# Designing a minibinder against bacterial GlcG

The surface this binder covers on the bacterial protein GlcG centers on the target's last helix, where acidic and polar side chains sit among hydrophobic ones, and extends to a neighboring strand and nearby loops. The 63-residue minibinder meets it with four strands and their connecting loops.

Target sequence: MQSSLDLGEDEARLAIDACVAELKARKKTGSVAVADRHGELVGLLRMNGAGLATATIATNKVYTSSRLRQASGDLGRAAAEGGWDVHYHGDARYLGWEGGAPVFYRGDCVGSVAVSGLTGEEDFEIAQIGVTAILNSLD

Starting binder: MMLEVRKGWNYLNILFKNGKKKIILFIQRMKDGTVARVNAKRISLEEALEVIKEILEEVEKSQ

Every structure and every shift in binding described here comes from computation, not from experiment. Mutations are always in the binder, and each mutant is built on and compared with the current lead, the best design so far.

1. What does I24V do in the third strand? Prediction: binding stays about the same. Isoleucine rests against the target's T132, L135 and N136. The shorter valine keeps T132 and L135, suggesting that the reach to N136 is dispensable. The starting design remains the current lead.

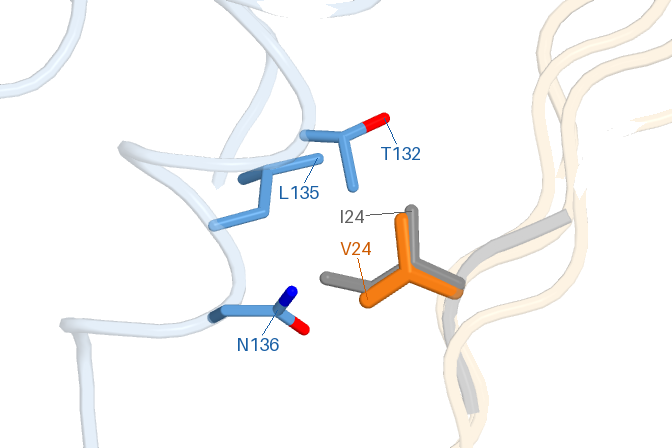
I24V beside target T132, L135 and N136, with the old side chain gray, the new one orange and target residues blue. Throughout, dashed lines are the polar contacts of just the one model drawn; a bond that most other predictions lack is treated as absent in the text.

2. How does the binder fare with E4P and N10L? Prediction: it is expected to be a far weaker binder, and both mutations are dropped. In the current lead, first-strand E4 hydrogen bonds to the backbone of target R106 and G107, and loop residue N10 bonds to target E98. The mutant cannot be placed reliably. Neither new side chain can form such bonds, and proline may distort the strand, but the two effects cannot be separated.

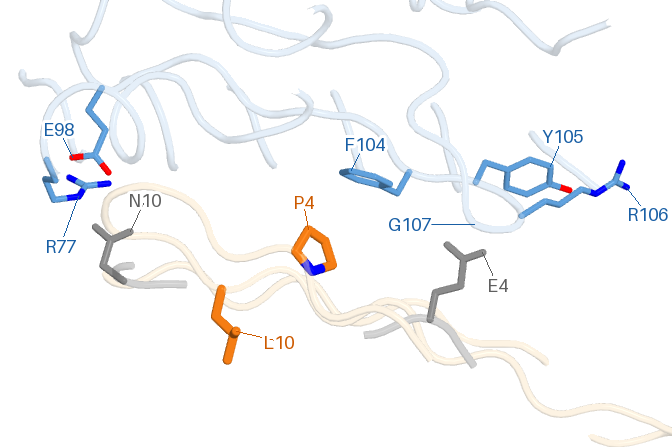
E4P and N10L laid onto the earlier design's pose, near target E98, R106 and G107.

3. What happens when Y11F accompanies I24V? Prediction: affinity is essentially unchanged, and neither is kept. In the second strand, phenylalanine covers target A71 and F124 just as tyrosine does, so the hydroxyl appears unnecessary. Valine again touches target T132 and L135.

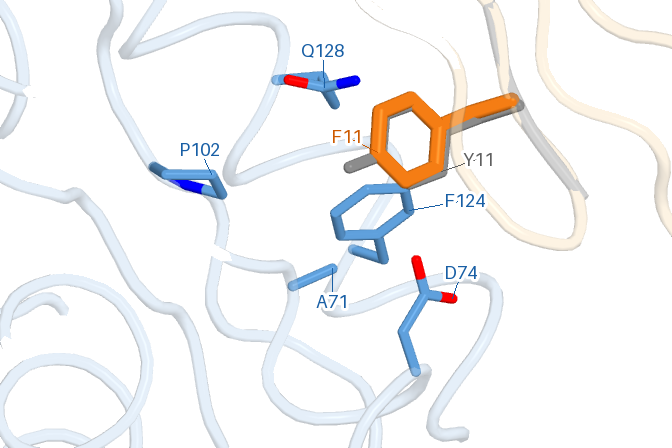
Y11F with target A71, F124 and their neighbors.

4. What is the effect of R37Y in the fourth strand? Prediction: affinity increases. Arginine forms salt bridges with target E22 and E125 and touches I129, but it also lies near the target's positive R26. Tyrosine hydrogen bonds to R26 and E125 while lying against E125 and I129. Replacing charge repulsion with a hydrogen bond plausibly outweighs the lost salt bridges. Nearby, binder A40 takes over from N39 against target T132. This mutant becomes the current lead.

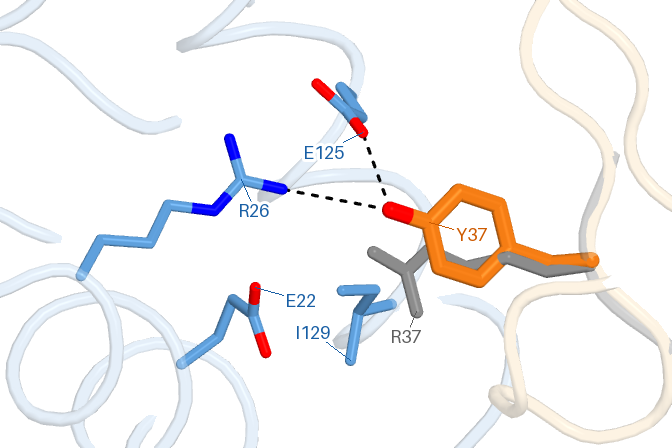
R37Y among target E22, R26, E125 and I129.

5. Does K22Q alter binding? Prediction: not appreciably, so K22 stays. From the third strand, lysine hydrogen bonds to the backbone of target L135, N136 and L138, at the end of the helix. Glutamine bonds only to N136, so the fuller network seems optional.

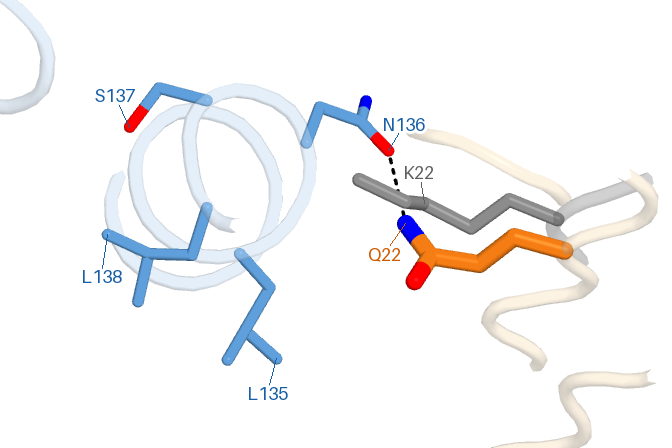
K22Q near target L135, N136, S137 and L138.

6. What about L15M in the second strand? Prediction: the mutant binds about as well as the current lead and is not adopted. Leucine only grazes target Y105 and L135. The more flexible methionine settles against L135, but that closer contact brings no clear benefit.

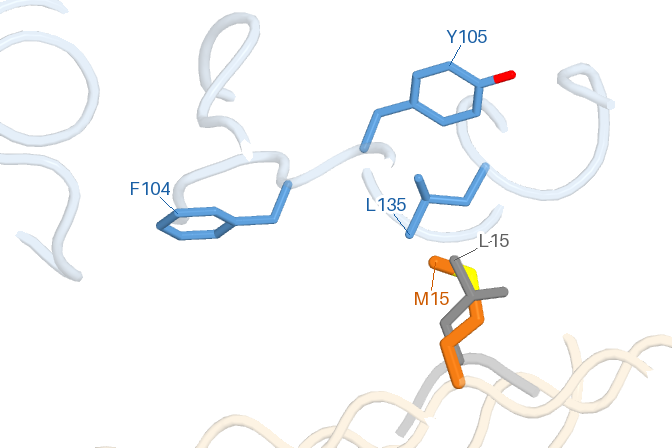
L15M beside target F104, Y105 and L135.

7. What do N13K and Q28L do together? Prediction: they diminish binding and are discarded. In the second strand, lysine preserves asparagine's hydrogen bond to target Q128. In the third, leucine keeps glutamine's contact with target F124 and E125 but cannot bond to the backbone of E121. Binder E4, Y11 and K22 also lose contacts, hinting at a wider shift that either mutation could cause.

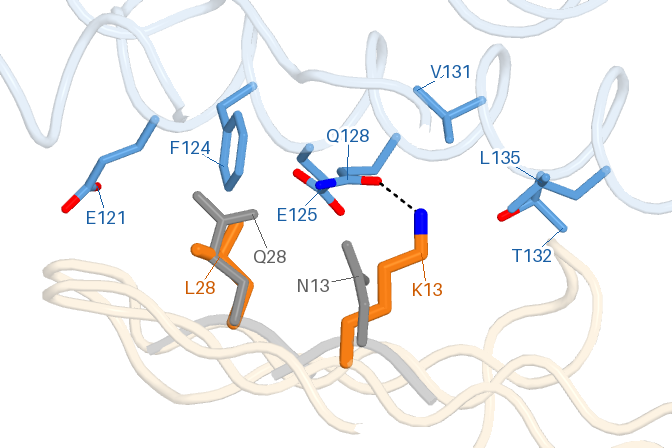
Q28L and N13K with target E121, F124, E125 and Q128.

8. How does the loop mutation A40G play out? Prediction: affinity holds steady. Alanine's methyl group touches target T132, while glycine hardly reaches it. That small contact seems to contribute little, and the current lead keeps A40.

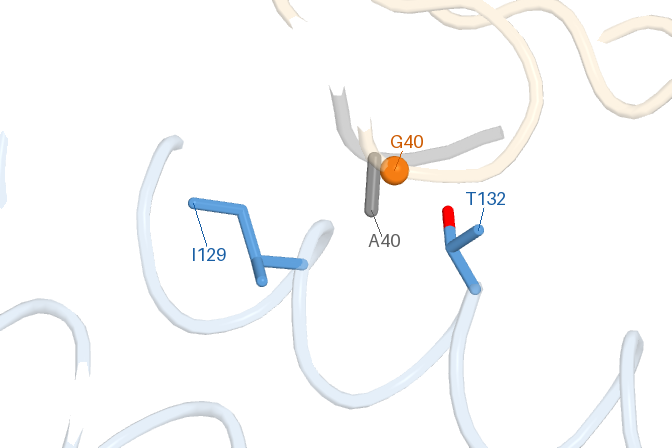
A40G next to target I129 and T132.

9. What if N39H and A40G come together? Prediction: affinity decreases sharply, and the pair is rejected. In the current lead, N39 skims target T132 and N136, and A40 touches T132. The mutant has no dependable modelled placement. Since A40G alone is tolerated, the likely cause is the histidine or its combination with a more flexible loop.

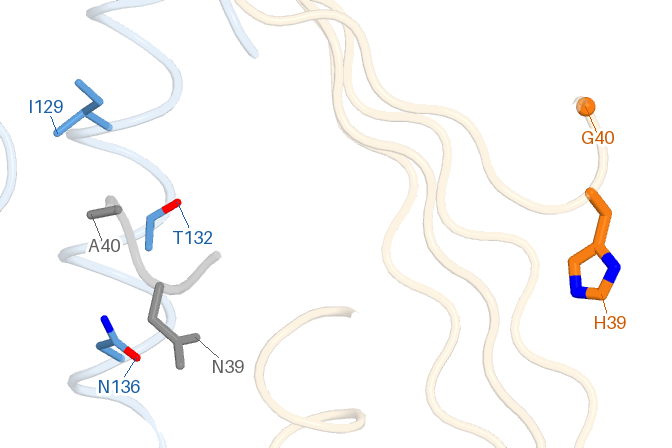
N39H and A40G laid onto the earlier design's pose, by target I129, T132 and N136.

10. What does V35K do in the fourth strand? Prediction: binding is much the same, and V35 stays. Valine sits against target E125. Lysine could in principle pair with that acid, but it makes only a glancing contact, while binder M30 now touches E125.

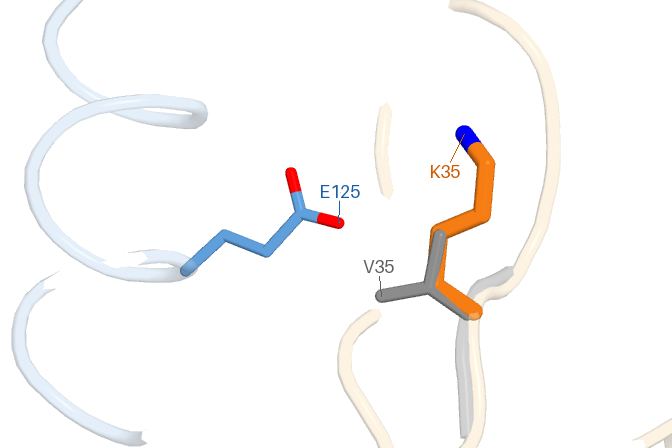
V35K beside target E125.

11. How do E4Q and W9Y affect the design? Prediction: the mutant is expected to be a stronger binder. Glutamine keeps glutamate's hydrogen bonds to the backbone of target R106 and G107, adds a bond to the backbone of F104, and leans on F104 instead of R106. Its amide can donate as well as accept hydrogen bonds, which may suit this exposed backbone. In the loop, tyrosine retains tryptophan's backbone bond to target D74 and its contact with R77, but loses E81. Neither mutation is tested alone, so the credit belongs to the pair, and both join R37Y in the current lead.

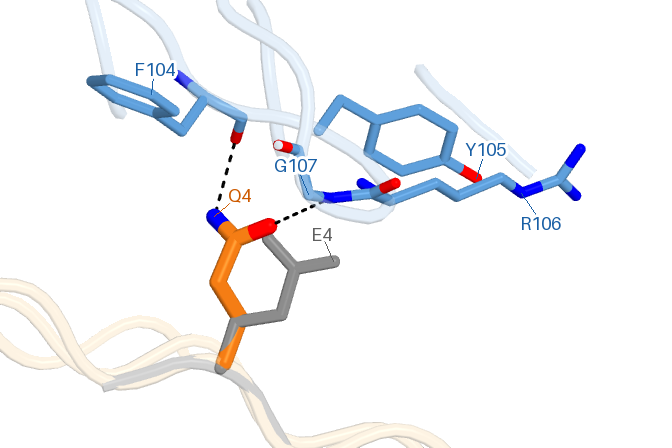
E4Q alongside target F104, Y105, R106 and G107.

12. What follows from Q28Y? Prediction: affinity stays level, and Q28 is retained. Glutamine hydrogen bonds to the backbone of target E121 and E125. Tyrosine instead lies across E121, F124 and E125 and bonds to target E98, which binder N10 releases. These gains and losses may cancel.

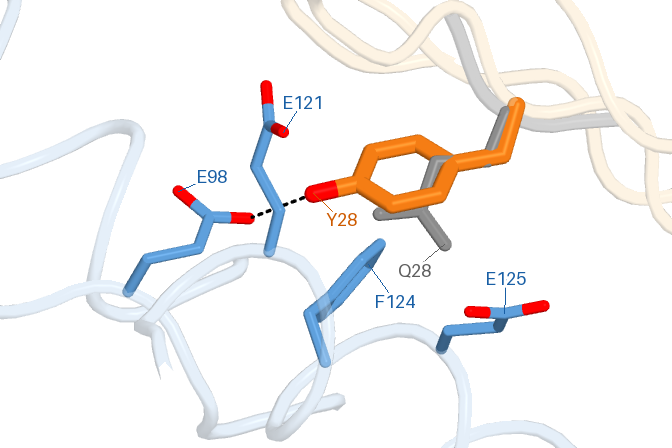
Q28Y among target E98, E121, F124 and E125.

13. Does R6E, a charge reversal in the first strand, matter? Prediction: it makes little difference to binding and is not carried forward. Both side chains lie against target F104, which suggests that this contact depends little on charge.

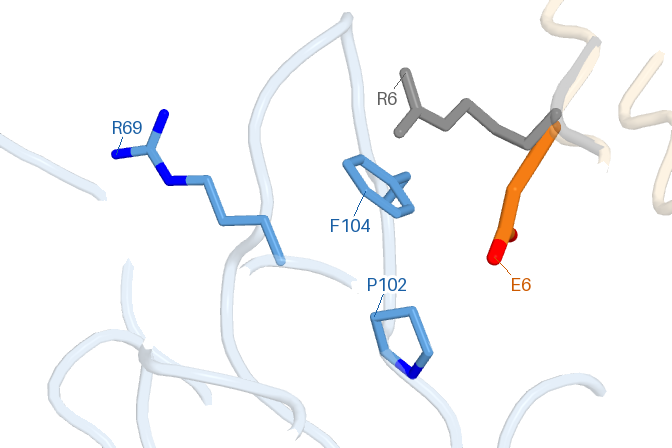
R6E near target R69, P102 and F104.

14. And R6E combined with Q28Y? Prediction: the mutant roughly matches the current lead, which stays in place. Glutamate keeps the contact with target F104, and tyrosine again trades backbone bonds for a seat on target E121, F124 and E125. This time it does not bond to target E98, and neither does binder N10, so a bond there appears dispensable.

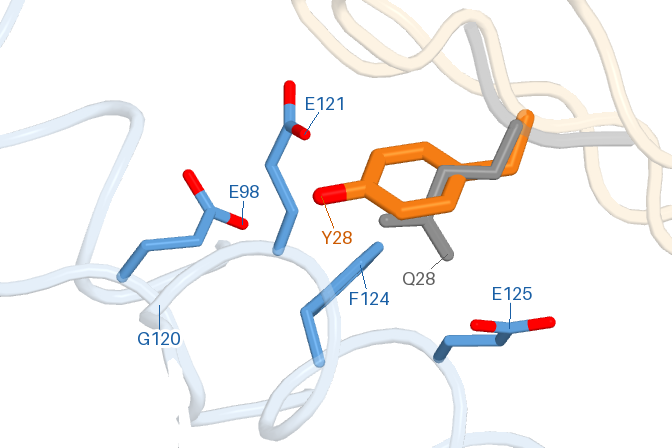
Q28Y in the double mutant, with target E98, E121, F124 and E125.

15. What does K17Q change in the second strand? Prediction: affinity scarcely moves, and K17 remains. Lysine touches the target's last residue, D139, and hydrogen bonds to its backbone, whereas glutamine only brushes it. Chain ends are often mobile, which may make this bond worth little.

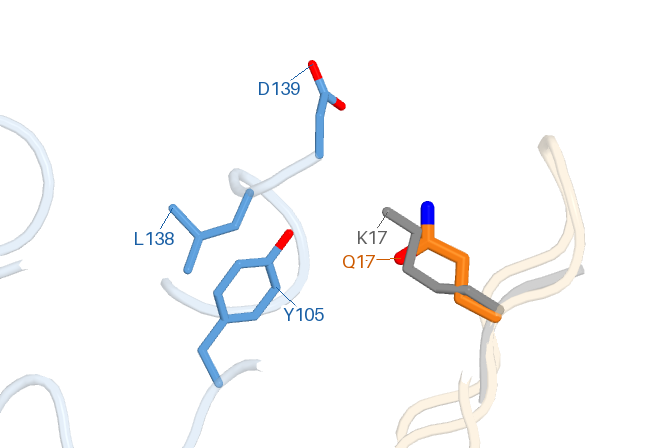
K17Q near target Y105, L138 and D139.

16. How does M30K fare alongside A40G? Prediction: the pair greatly diminishes binding and is dropped. In the current lead, third-strand M30 lies against target E121 and E122, and A40 is only just in reach of target T132. Lysine might seem a natural partner for those acids, but no trustworthy arrangement emerges, so contacts cannot explain the result. A40G is neutral in an earlier lead, which points to M30K or the combination.

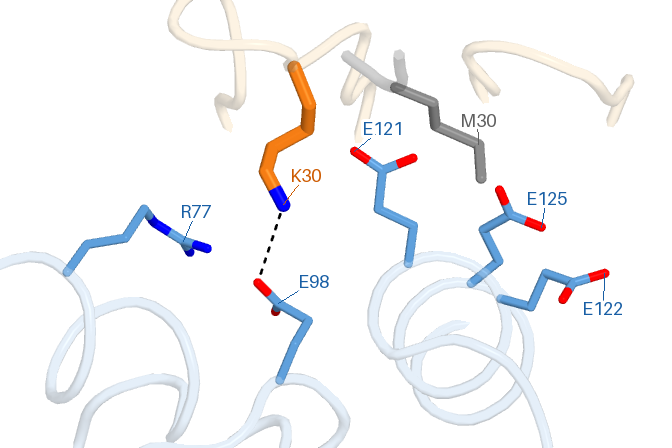
M30K with target E121, E122 and E125.

17. What comes of the aromatic pair R6W and V35F? Prediction: binding is comparable, and neither is adopted. Tryptophan keeps arginine's contact with target F104, reaches L135 and hydrogen bonds to the backbone of P102. Phenylalanine loses valine's contact with target E125 and finds no lasting partner, while binder Q4 loses its bonds to target F104 and R106. The changes may offset each other.

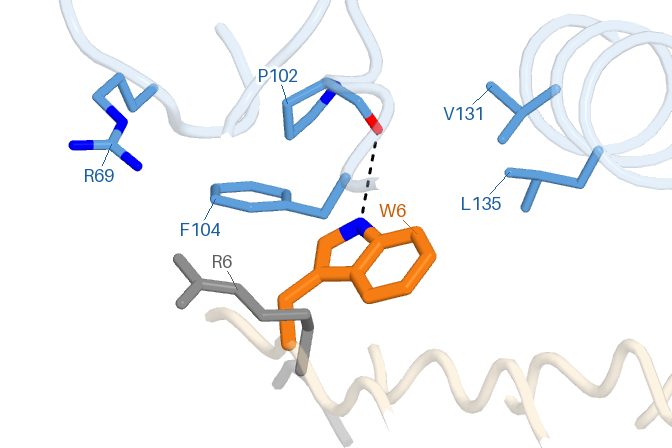
R6W beside target P102, F104 and L135.

18. What do L15I and N39Q bring? Prediction: the mutant is expected to be a much weaker binder and is set aside. Position 15 shifts from target Y105 to L135. Where N39 only skims target T132, glutamine touches T132 and N136 and hydrogen bonds to N136. Elsewhere, however, binder M2 leaves target Y105, and binder Y9 and N10 lose their bonds to target D74 and E98. The local gains may come at the cost of the overall fit, though neither mutation can be singled out.

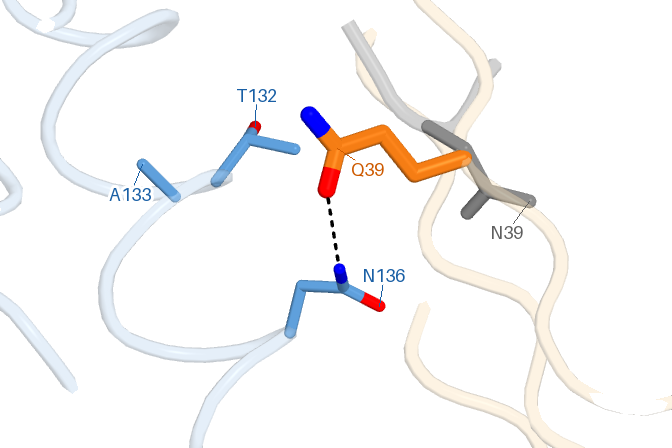
N39Q next to target T132, A133 and N136.

The best design overall is mutant 11, which carries E4Q, W9Y and R37Y. It is predicted to bind far more strongly than the starting design, and its interface is modelled with confidence.

Final binder: MMLQVRKGYNYLNILFKNGKKKIILFIQRMKDGTVAYVNAKRISLEEALEVIKEILEEVEKSQ

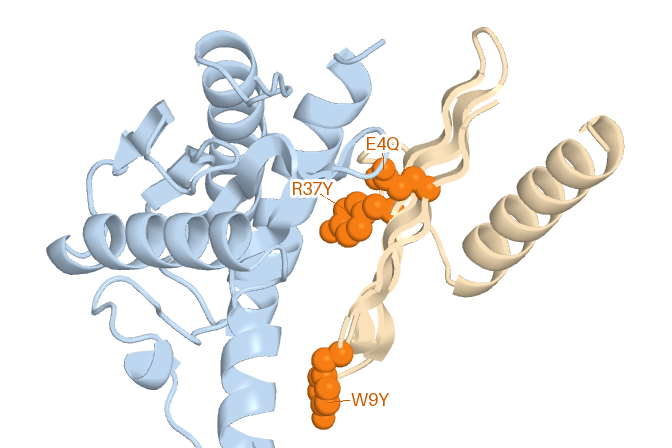
The whole final complex, with the target pale blue, the binder pale orange and the side chains that differ from the start as orange spheres.

So what does GlcG want from a binder? Beside the mixed charges of target R26 and E125, the predictions favor tyrosine over arginine at binder position 37, where a neutral ring can both pack and hydrogen bond. They also favor glutamine at 4, facing the backbone of target F104 to G107, together with tyrosine at 9 against target R77.

Along the target helix, the modelled interface rests on aromatic rings at binder positions 11 and 26, hydrophobic side chains at 24 and 30, and hydrogen-bonding amides at 13 and 28, although tyrosine also serves at 28. Binder positions 6, 17, 22 and 35 accept the substitutions tried with little predicted change.

The predictions disfavor E4P with N10L, N13K with Q28L, M30K with A40G, and both pairs that enlarge binder N39, with each warning applying to the pair as tested. They favor preserving the fit across the whole surface, since an added contact or a nearby opposite charge does not by itself raise predicted affinity.